# Reading a nanobody interface on a stress-response barrel protein

A glutamate projects from a helix of the target, a stress-response A/B barrel domain-containing protein from Micrococcales. The site around it mixes charged and hydrophobic side chains and extends onto a strand.

Target sequence: MSLRHIVLWRLDADDADTRALHAEELRTRLEGLQDVIPEIDSIQVGPNVAFPGANWDVALVSEFADAEALERYIVHPAHQEVVEFVRSVTKDRAAIDVPL

Starting nanobody (VHH): EVQLLESGGGEVQPGGSLRLSCAASGFTFGDYIMSWYRQAPGKQREWVSTITNLGFTGYAESVKGRFTISRDNAKNTLYLQMSSLRAEDTAVYYCAKTIYGIGTPVDIADDRYWGQGTLVTVKP

A model of the two together, with the target as the first chain:
Amino acid sequence: MSLRHIVLWRLDADDADTRALHAEELRTRLEGLQDVIPEIDSIQVGPNVAFPGANWDVALVSEFADAEALERYIVHPAHQEVVEFVRSVTKDRAAIDVPL
Amino acid sequence: EVQLLESGGGEVQPGGSLRLSCAASGFTFGDYIMSWYRQAPGKQREWVSTITNLGFTGYAESVKGRFTISRDNAKNTLYLQMSSLRAEDTAVYYCAKTIYGIGTPVDIADDRYWGQGTLVTVKP
Repeated sequence: MSLRHIVLWRLDADDADTRALHAEELRTRLEGLQDVIPEIDSIQVGPNVAFPGANWDVALVSEFADAEALERYIVHPAHQEVVEFVRSVTKDRAAIDVPL
Repeated sequence: EVQLLESGGGEVQPGGSLRLSCAASGFTFGDYIMSWYRQAPGKQREWVSTITNLGFTGYAESVKGRFTISRDNAKNTLYLQMSSLRAEDTAVYYCAKTIYGIGTPVDIADDRYWGQGTLVTVKP
């Protein structure tokens, strides 16, 4: 069953310039995984542009052919390296996996 | 309440083997991706290995071929079989209930996600 993997983050930094730098680096590192992890059917990462006090700060929307593909992505060493960066710049996370 | 209790650490000679265990309680163990991390003195915590619900495994390059992660969902236990140990493997090893892409900064004191660790010392 094809699925859409959606992740939201709150950035840890308070300074607007640092928050923008971290959001862009998240986008670059996460979207770059598509070049090395063939299981990723699509991946898009972007910052929140509305309701900044209420909404989460950064979103990832990705698609996988099935749960097996998602789990292979999760354990891929390239993904784990990016996760360490994610942990260093974010303070909260939410996720959902929905069928396509 | 979530608990993760690591055991099996100790001193070992280079080339030796150890098996770490992590006993889990307070959550449905079989529903979660589980990981091992380690932290050497003066270094940041680093990923070692992950095992998924379906049994897919991944390893950091530094341990690939020497370490084996496994799980026994009936016993709510995560394992790390370590072989061919080297001085650079000396660290405190942590069991983690992996929320994939954890959005909070790593906080070892946050027992919702981490065990308290078990020390592995590989003698020089």

All structures are computed, and each mutation's effect is inferred from them rather than measured. Numbering runs sequentially along each chain, without an antibody scheme.

Initially, the binder's CDR2 meets that glutamate, Glu71, and its helical neighbours, while CDR3 reaches target Arg93 on the strand. Each design mutates the reference, meaning the best binder so far, and is compared with it.

## G55S+T57S+Y100N

Problem: What is G55S+T57S+Y100N likely to do to binding?

Solution: Likely nothing, so the reference stays. Binder Tyr100 rests against target His5 and Ile74 and has a backbone hydrogen bond with Arg93, whereas asparagine only grazes Arg93. Both CDR2 positions remain peripheral. The contacts do not explain why the losses are tolerated.

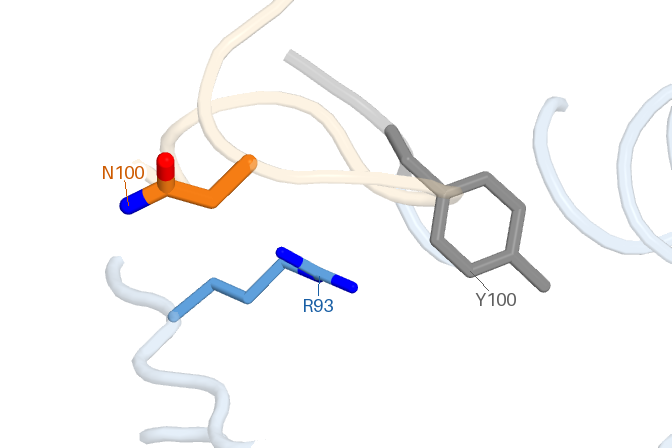
Y100N beside target Arg93, with the old binder laid onto the new pose, the old side chain gray, the new orange and the target blue. Dashes in these pictures mark polar contacts in a single prediction; the text counts only contacts that most of the models share.

## I99N

Problem: After I99N, does the nanobody bind more or less avidly?

Solution: Apparently neither; predicted binding is unchanged, and the reference stays. Binder Ile99 leans on target Arg93, which asparagine hardly reaches in the shifted pose. That packing seems dispensable.

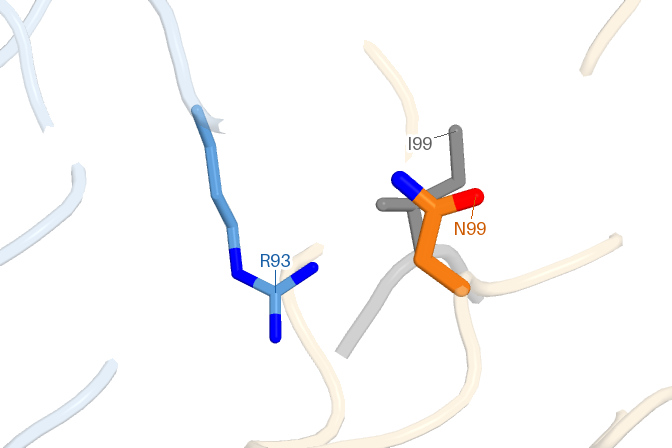
I99N beside target Arg93.

## I99R+Y100E

Problem: Could I99R+Y100E weaken the interaction?

Solution: Unlikely; it is predicted to stay similar, and neither mutation is kept. Binder Arg99 finds no lasting partner, and Glu100 only skims target Ile74, His79 and Arg93. The original packing of these CDR3 positions may contribute little here.

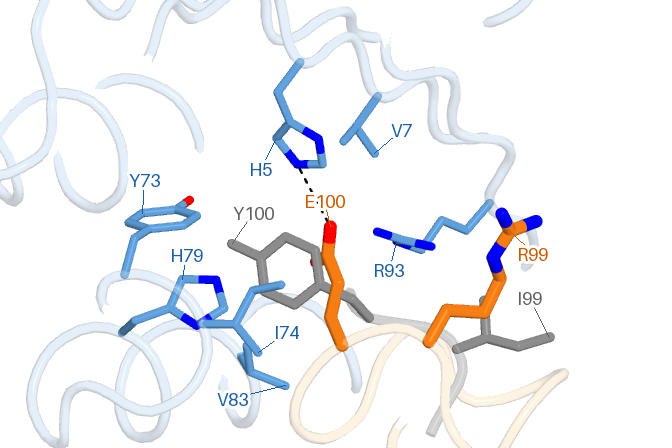
Y100E and I99R with target residues including His5, Ile74, His79 and Arg93.

## L54D+G58R

Problem: What is L54D+G58R likely to do to binding?

Solution: Diminish it greatly, by prediction, so the reference stays. Binder Leu54 lies against target Glu68 and Glu71, where aspartate could be repelled. Arginine replacing Gly58 could also crowd target Val75. No reliable pose emerges, and either mutation may be responsible.

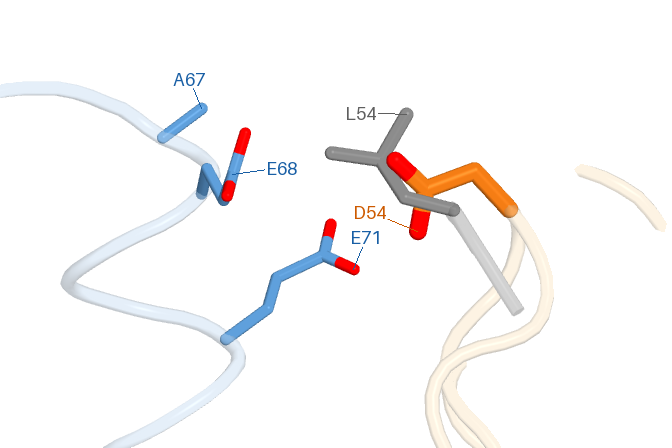
L54D laid onto the earlier pose, near target Ala67, Glu68 and Glu71.

## T52K+Y100L+I102Q

Problem: After T52K+Y100L+I102Q, is binding more or less avid?

Solution: Far less, the prediction suggests, and all three are dropped. In the reference, binder Thr52 hydrogen-bonds to target Glu71, Tyr100 meets target His5 and Ile74, and Ile102 makes only glancing contacts. Lysine may be too long for position 52, but the complex is too uncertain to tell.

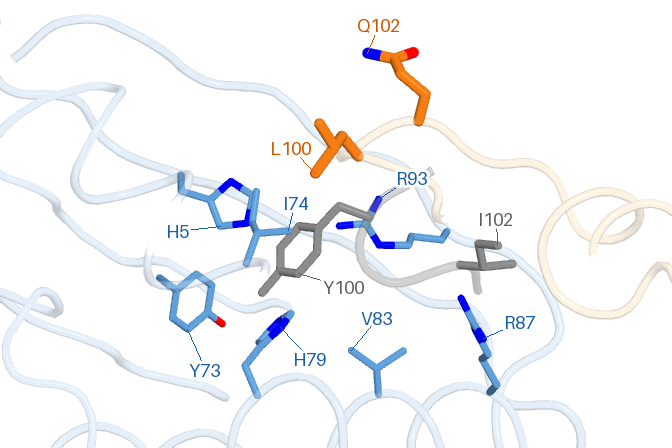
Y100L and I102Q with target residues including His5, Ile74, Arg87 and Arg93.

## N53I

Problem: Could N53I weaken the interaction?

Solution: Unlikely; it is predicted to strengthen it, and N53I enters the reference. Both asparagine and isoleucine at this CDR2 position merely brush target Glu71. The pose shifts, but direct contacts do not explain the gain.

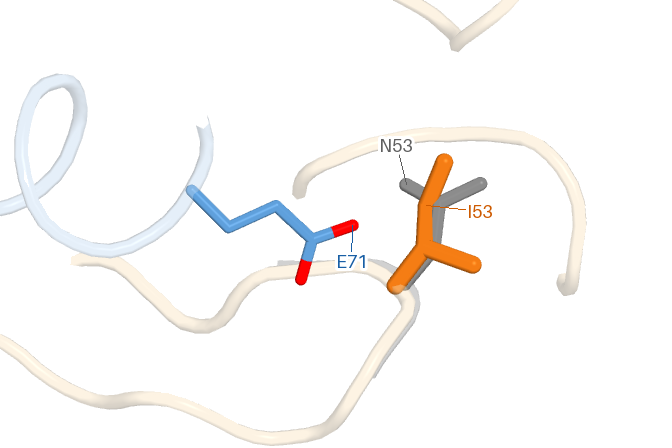
N53I beside target Glu71.

## L54R+T104G

Problem: What should L54R+T104G do to binding?

Solution: It is expected to enhance it, and both mutations carry forward. Binder Arg54 keeps leucine's packing and backbone hydrogen bond with target Glu71 and adds a salt bridge, though packing against Ala67 and Glu68 lapses. Binder Tyr37 also gains a hydrogen bond to target Arg87. CDR3 position 104 has no steady contact either way, so charge pairing is a plausible cause, but it is not isolated.

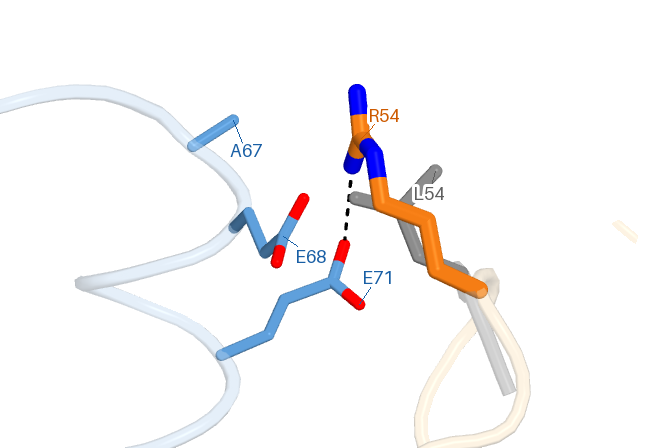
L54R with target Ala67, Glu68 and Glu71.

## F56R

Problem: After F56R, does the nanobody bind more or less avidly?

Solution: Much less avidly, as modelled, so binder Phe56 stays. Its ring lies across target Glu68, Glu71 and Arg72. Arginine forms a salt bridge with Glu68 but brings its positive charge close to Arg72, and that repulsion may outweigh the new pairing.

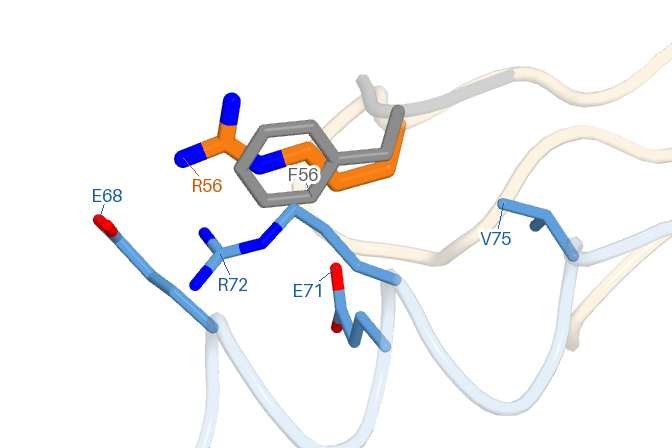
F56R with target Glu68, Glu71, Arg72 and Val75.

## G58S

Problem: Could G58S weaken the interaction?

Solution: Yes, weakening is predicted, so binder Gly58 stays. Glycine scarcely meets target Val75, while serine presses against it. The pose shifts and binder Thr50 loses its own hold on that valine, suggesting that even a small side chain crowds this spot.

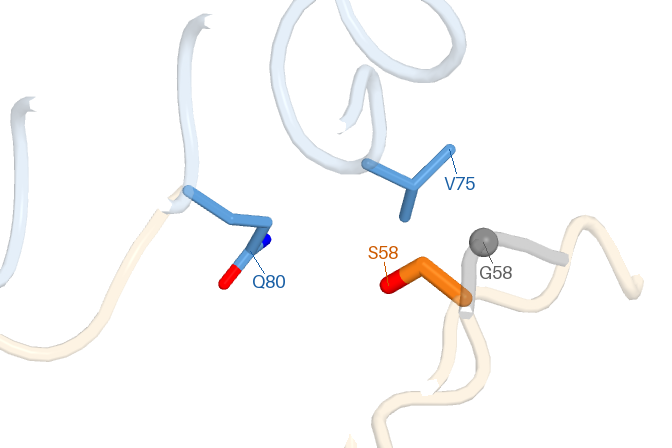
G58S with target Val75 and Gln80.

## I108L

Problem: What is I108L likely to do to binding?

Solution: Nothing, by prediction, and it is not kept. Binder Ile108 in CDR3 only brushes target Asp92 and Arg93, and leucine makes no stable contact. The hydrogen bond from binder Tyr37 to target Arg87 disappears without evident cost.

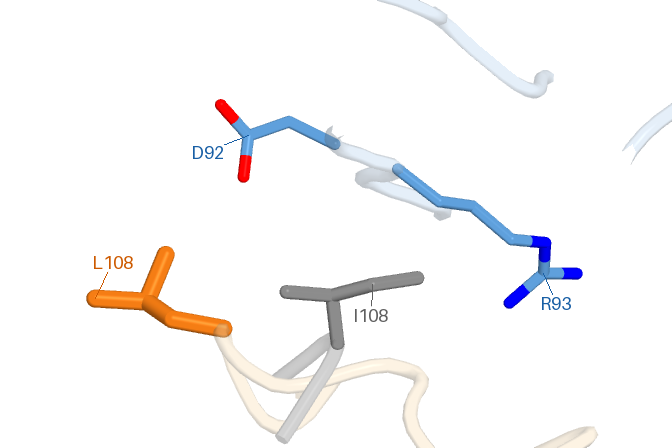
I108L with target Asp92 and Arg93.

## I33D

Problem: After I33D, is binding more or less avid?

Solution: Less avid, the prediction suggests, so binder Ile33 stays. This CDR1 residue nestles against target Ile74, which aspartate hardly touches; a carboxylate probably suits that hydrophobic partner poorly. Binder Arg54 also loses its backbone hydrogen bond with target Glu71.

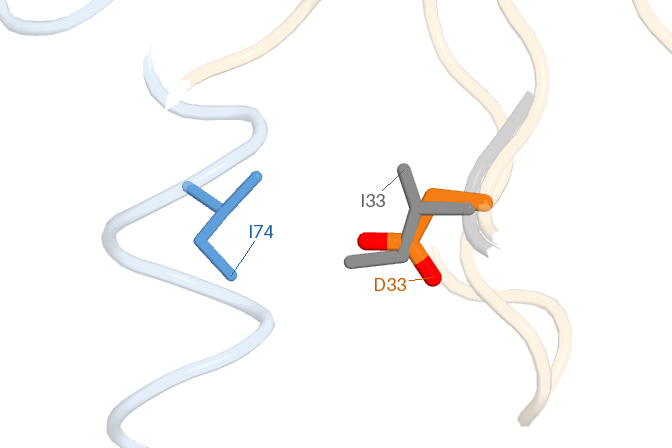
I33D beside target Ile74.

## G58V

Problem: Could G58V weaken the interaction?

Solution: Yes, it is expected to, and glycine again stays. Valine reaches target Val75 and Gln80 but, like serine, costs binder Thr50 its packing on Val75. Polar and hydrophobic replacements fare alike, which points to size as the trouble.

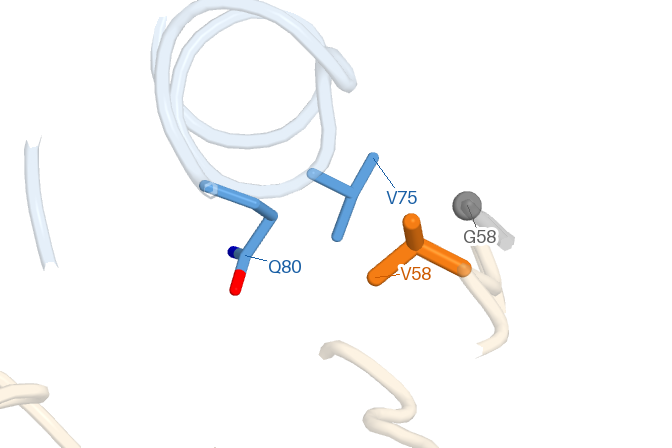
G58V with target Val75 and Gln80.

## T50N+R54N+F56E

Problem: What is T50N+R54N+F56E likely to do to binding?

Solution: A steep fall is predicted, and the reference stays. With no dependable pose, the reasons are tentative. Binder Asn50 may suit target Val75 less than threonine does, Asn54 cannot keep the salt bridge to target Glu71, and Glu56 replaces a ring with an acid beside target Glu68.

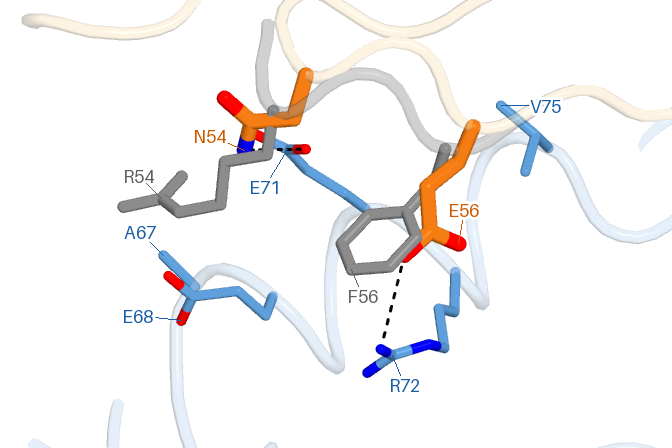
F56E and R54N with target Ala67, Glu68, Glu71, Arg72 and Val75.

## F56P+I99N+D107S

Problem: After F56P+I99N+D107S, does the nanobody bind more or less avidly?

Solution: Far more avidly, as modelled, and all three join the reference. Binder Pro56 covers target Glu68, Glu71 and Arg72, as phenylalanine does. Two previously detached CDR3 positions now make light contact, Asn99 with target Arg93 and Ser107 with target Lys91 and Asp92.

Binder Ile108 gains a backbone hydrogen bond with target Arg87 and packing against Thr90. Proline may stiffen CDR2, and removing an acid near target Asp92 may let CDR3 settle, but no single mutation can take the credit.

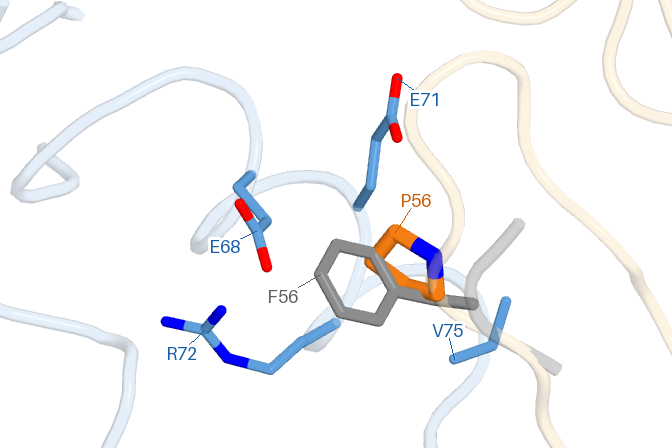
F56P with target Glu68, Glu71, Arg72 and Val75.

## T50H+G55Y+P105V

Problem: Could T50H+G55Y+P105V weaken the interaction?

Solution: Yes, severe weakening is predicted, and none is kept. In the reference, binder Thr50 sits against target Val75, Gly55 grazes target Glu71, and Pro105 rests on target Trp56. Larger rings could crowd the helix, and losing proline could loosen CDR3, but there is no trustworthy pose to check.

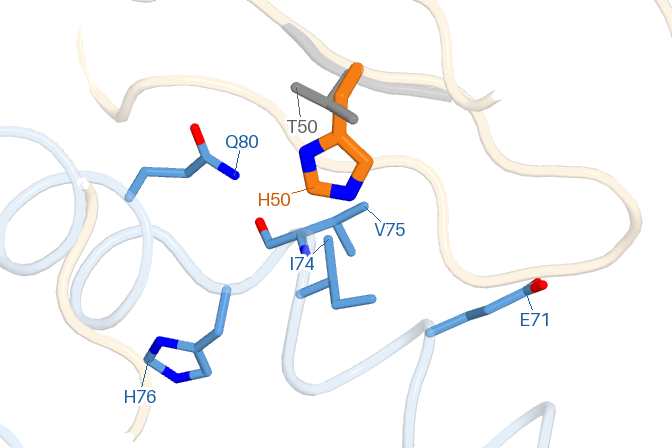
T50H laid onto the earlier pose, with target residues including Ile74, Val75 and Gln80.

## P56N

Problem: What should P56N do to binding?

Solution: No change is expected, so binder Pro56 stays. Asparagine gives up packing against target Glu68 and Arg72 but hydrogen-bonds to Glu68 and Glu71. The neutral amide seems to make an even trade.

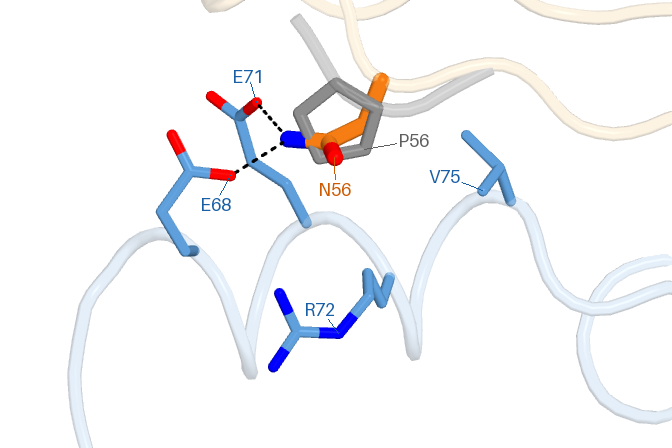
P56N with target Glu68, Glu71, Arg72 and Val75.

## T52A

Problem: After T52A, is binding more or less avid?

Solution: More avid, by prediction, and T52A is kept. Alanine loses threonine's hydrogen bond to target Glu71 but still fits against that residue. The contacts alone do not explain the gain; perhaps a smaller side chain sits more comfortably here.

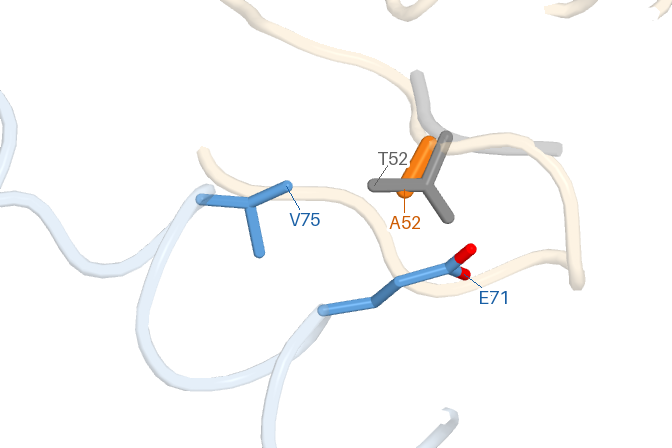
T52A with target Glu71 and Val75.

## What this target wants

The best design, N53I+L54R+T104G+F56P+I99N+D107S+T52A, ranks far above the start and has a confidently predicted interface.

Final sequence: EVQLLESGGGEVQPGGSLRLSCAASGFTFGDYIMSWYRQAPGKQREWVSTIAIRGPTGYAESVKGRFTISRDNAKNTLYLQMSSLRAEDTAVYYCAKTNYGIGGPVSIADDRYWGQGTLVTVKP

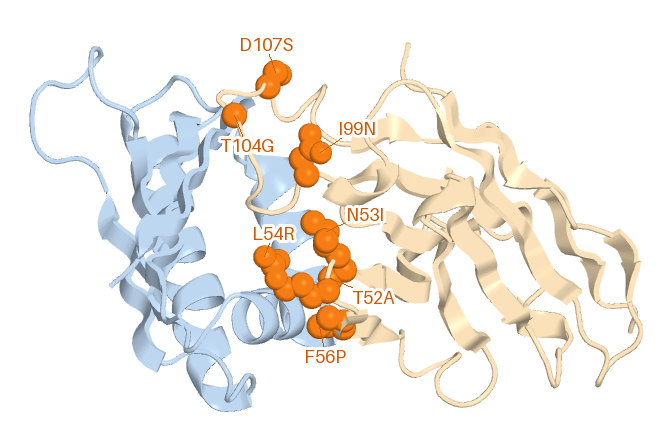
The final complex, with the target pale blue, the binder pale orange and side chains that differ from the start as orange spheres.

Along the target's helix, the predictions favor a small binder residue at 52, isoleucine at 53 and an uncharged proline or asparagine at 56. Arginine at 54, favored together with T104G, pairs with target Glu71. Hydrophobic binder Ile33 and compact Thr50 cover target Ile74 and Val75, with binder Gly58 apparently leaving room.

In the final model, binder Trp47 and Tyr100 hydrogen-bond to target Gln80, although position 100 tolerates replacement in early designs. Binder Gly103, Val106 and Ile108 pair backbone to backbone with target Ala95, Arg93 and Lys91, so CDR3 shape probably matters. Binder Pro105 meets target Trp56, Asp111 forms salt bridges with target Arg87 and Arg93, and Arg112 forms one with target Glu84.

The predictions disfavor aspartate at binder position 33, arginine at 56 and added bulk at 58. Acids facing the target's glutamates and large residues at 50 or 52 are also suspect, though they are tested only in combination.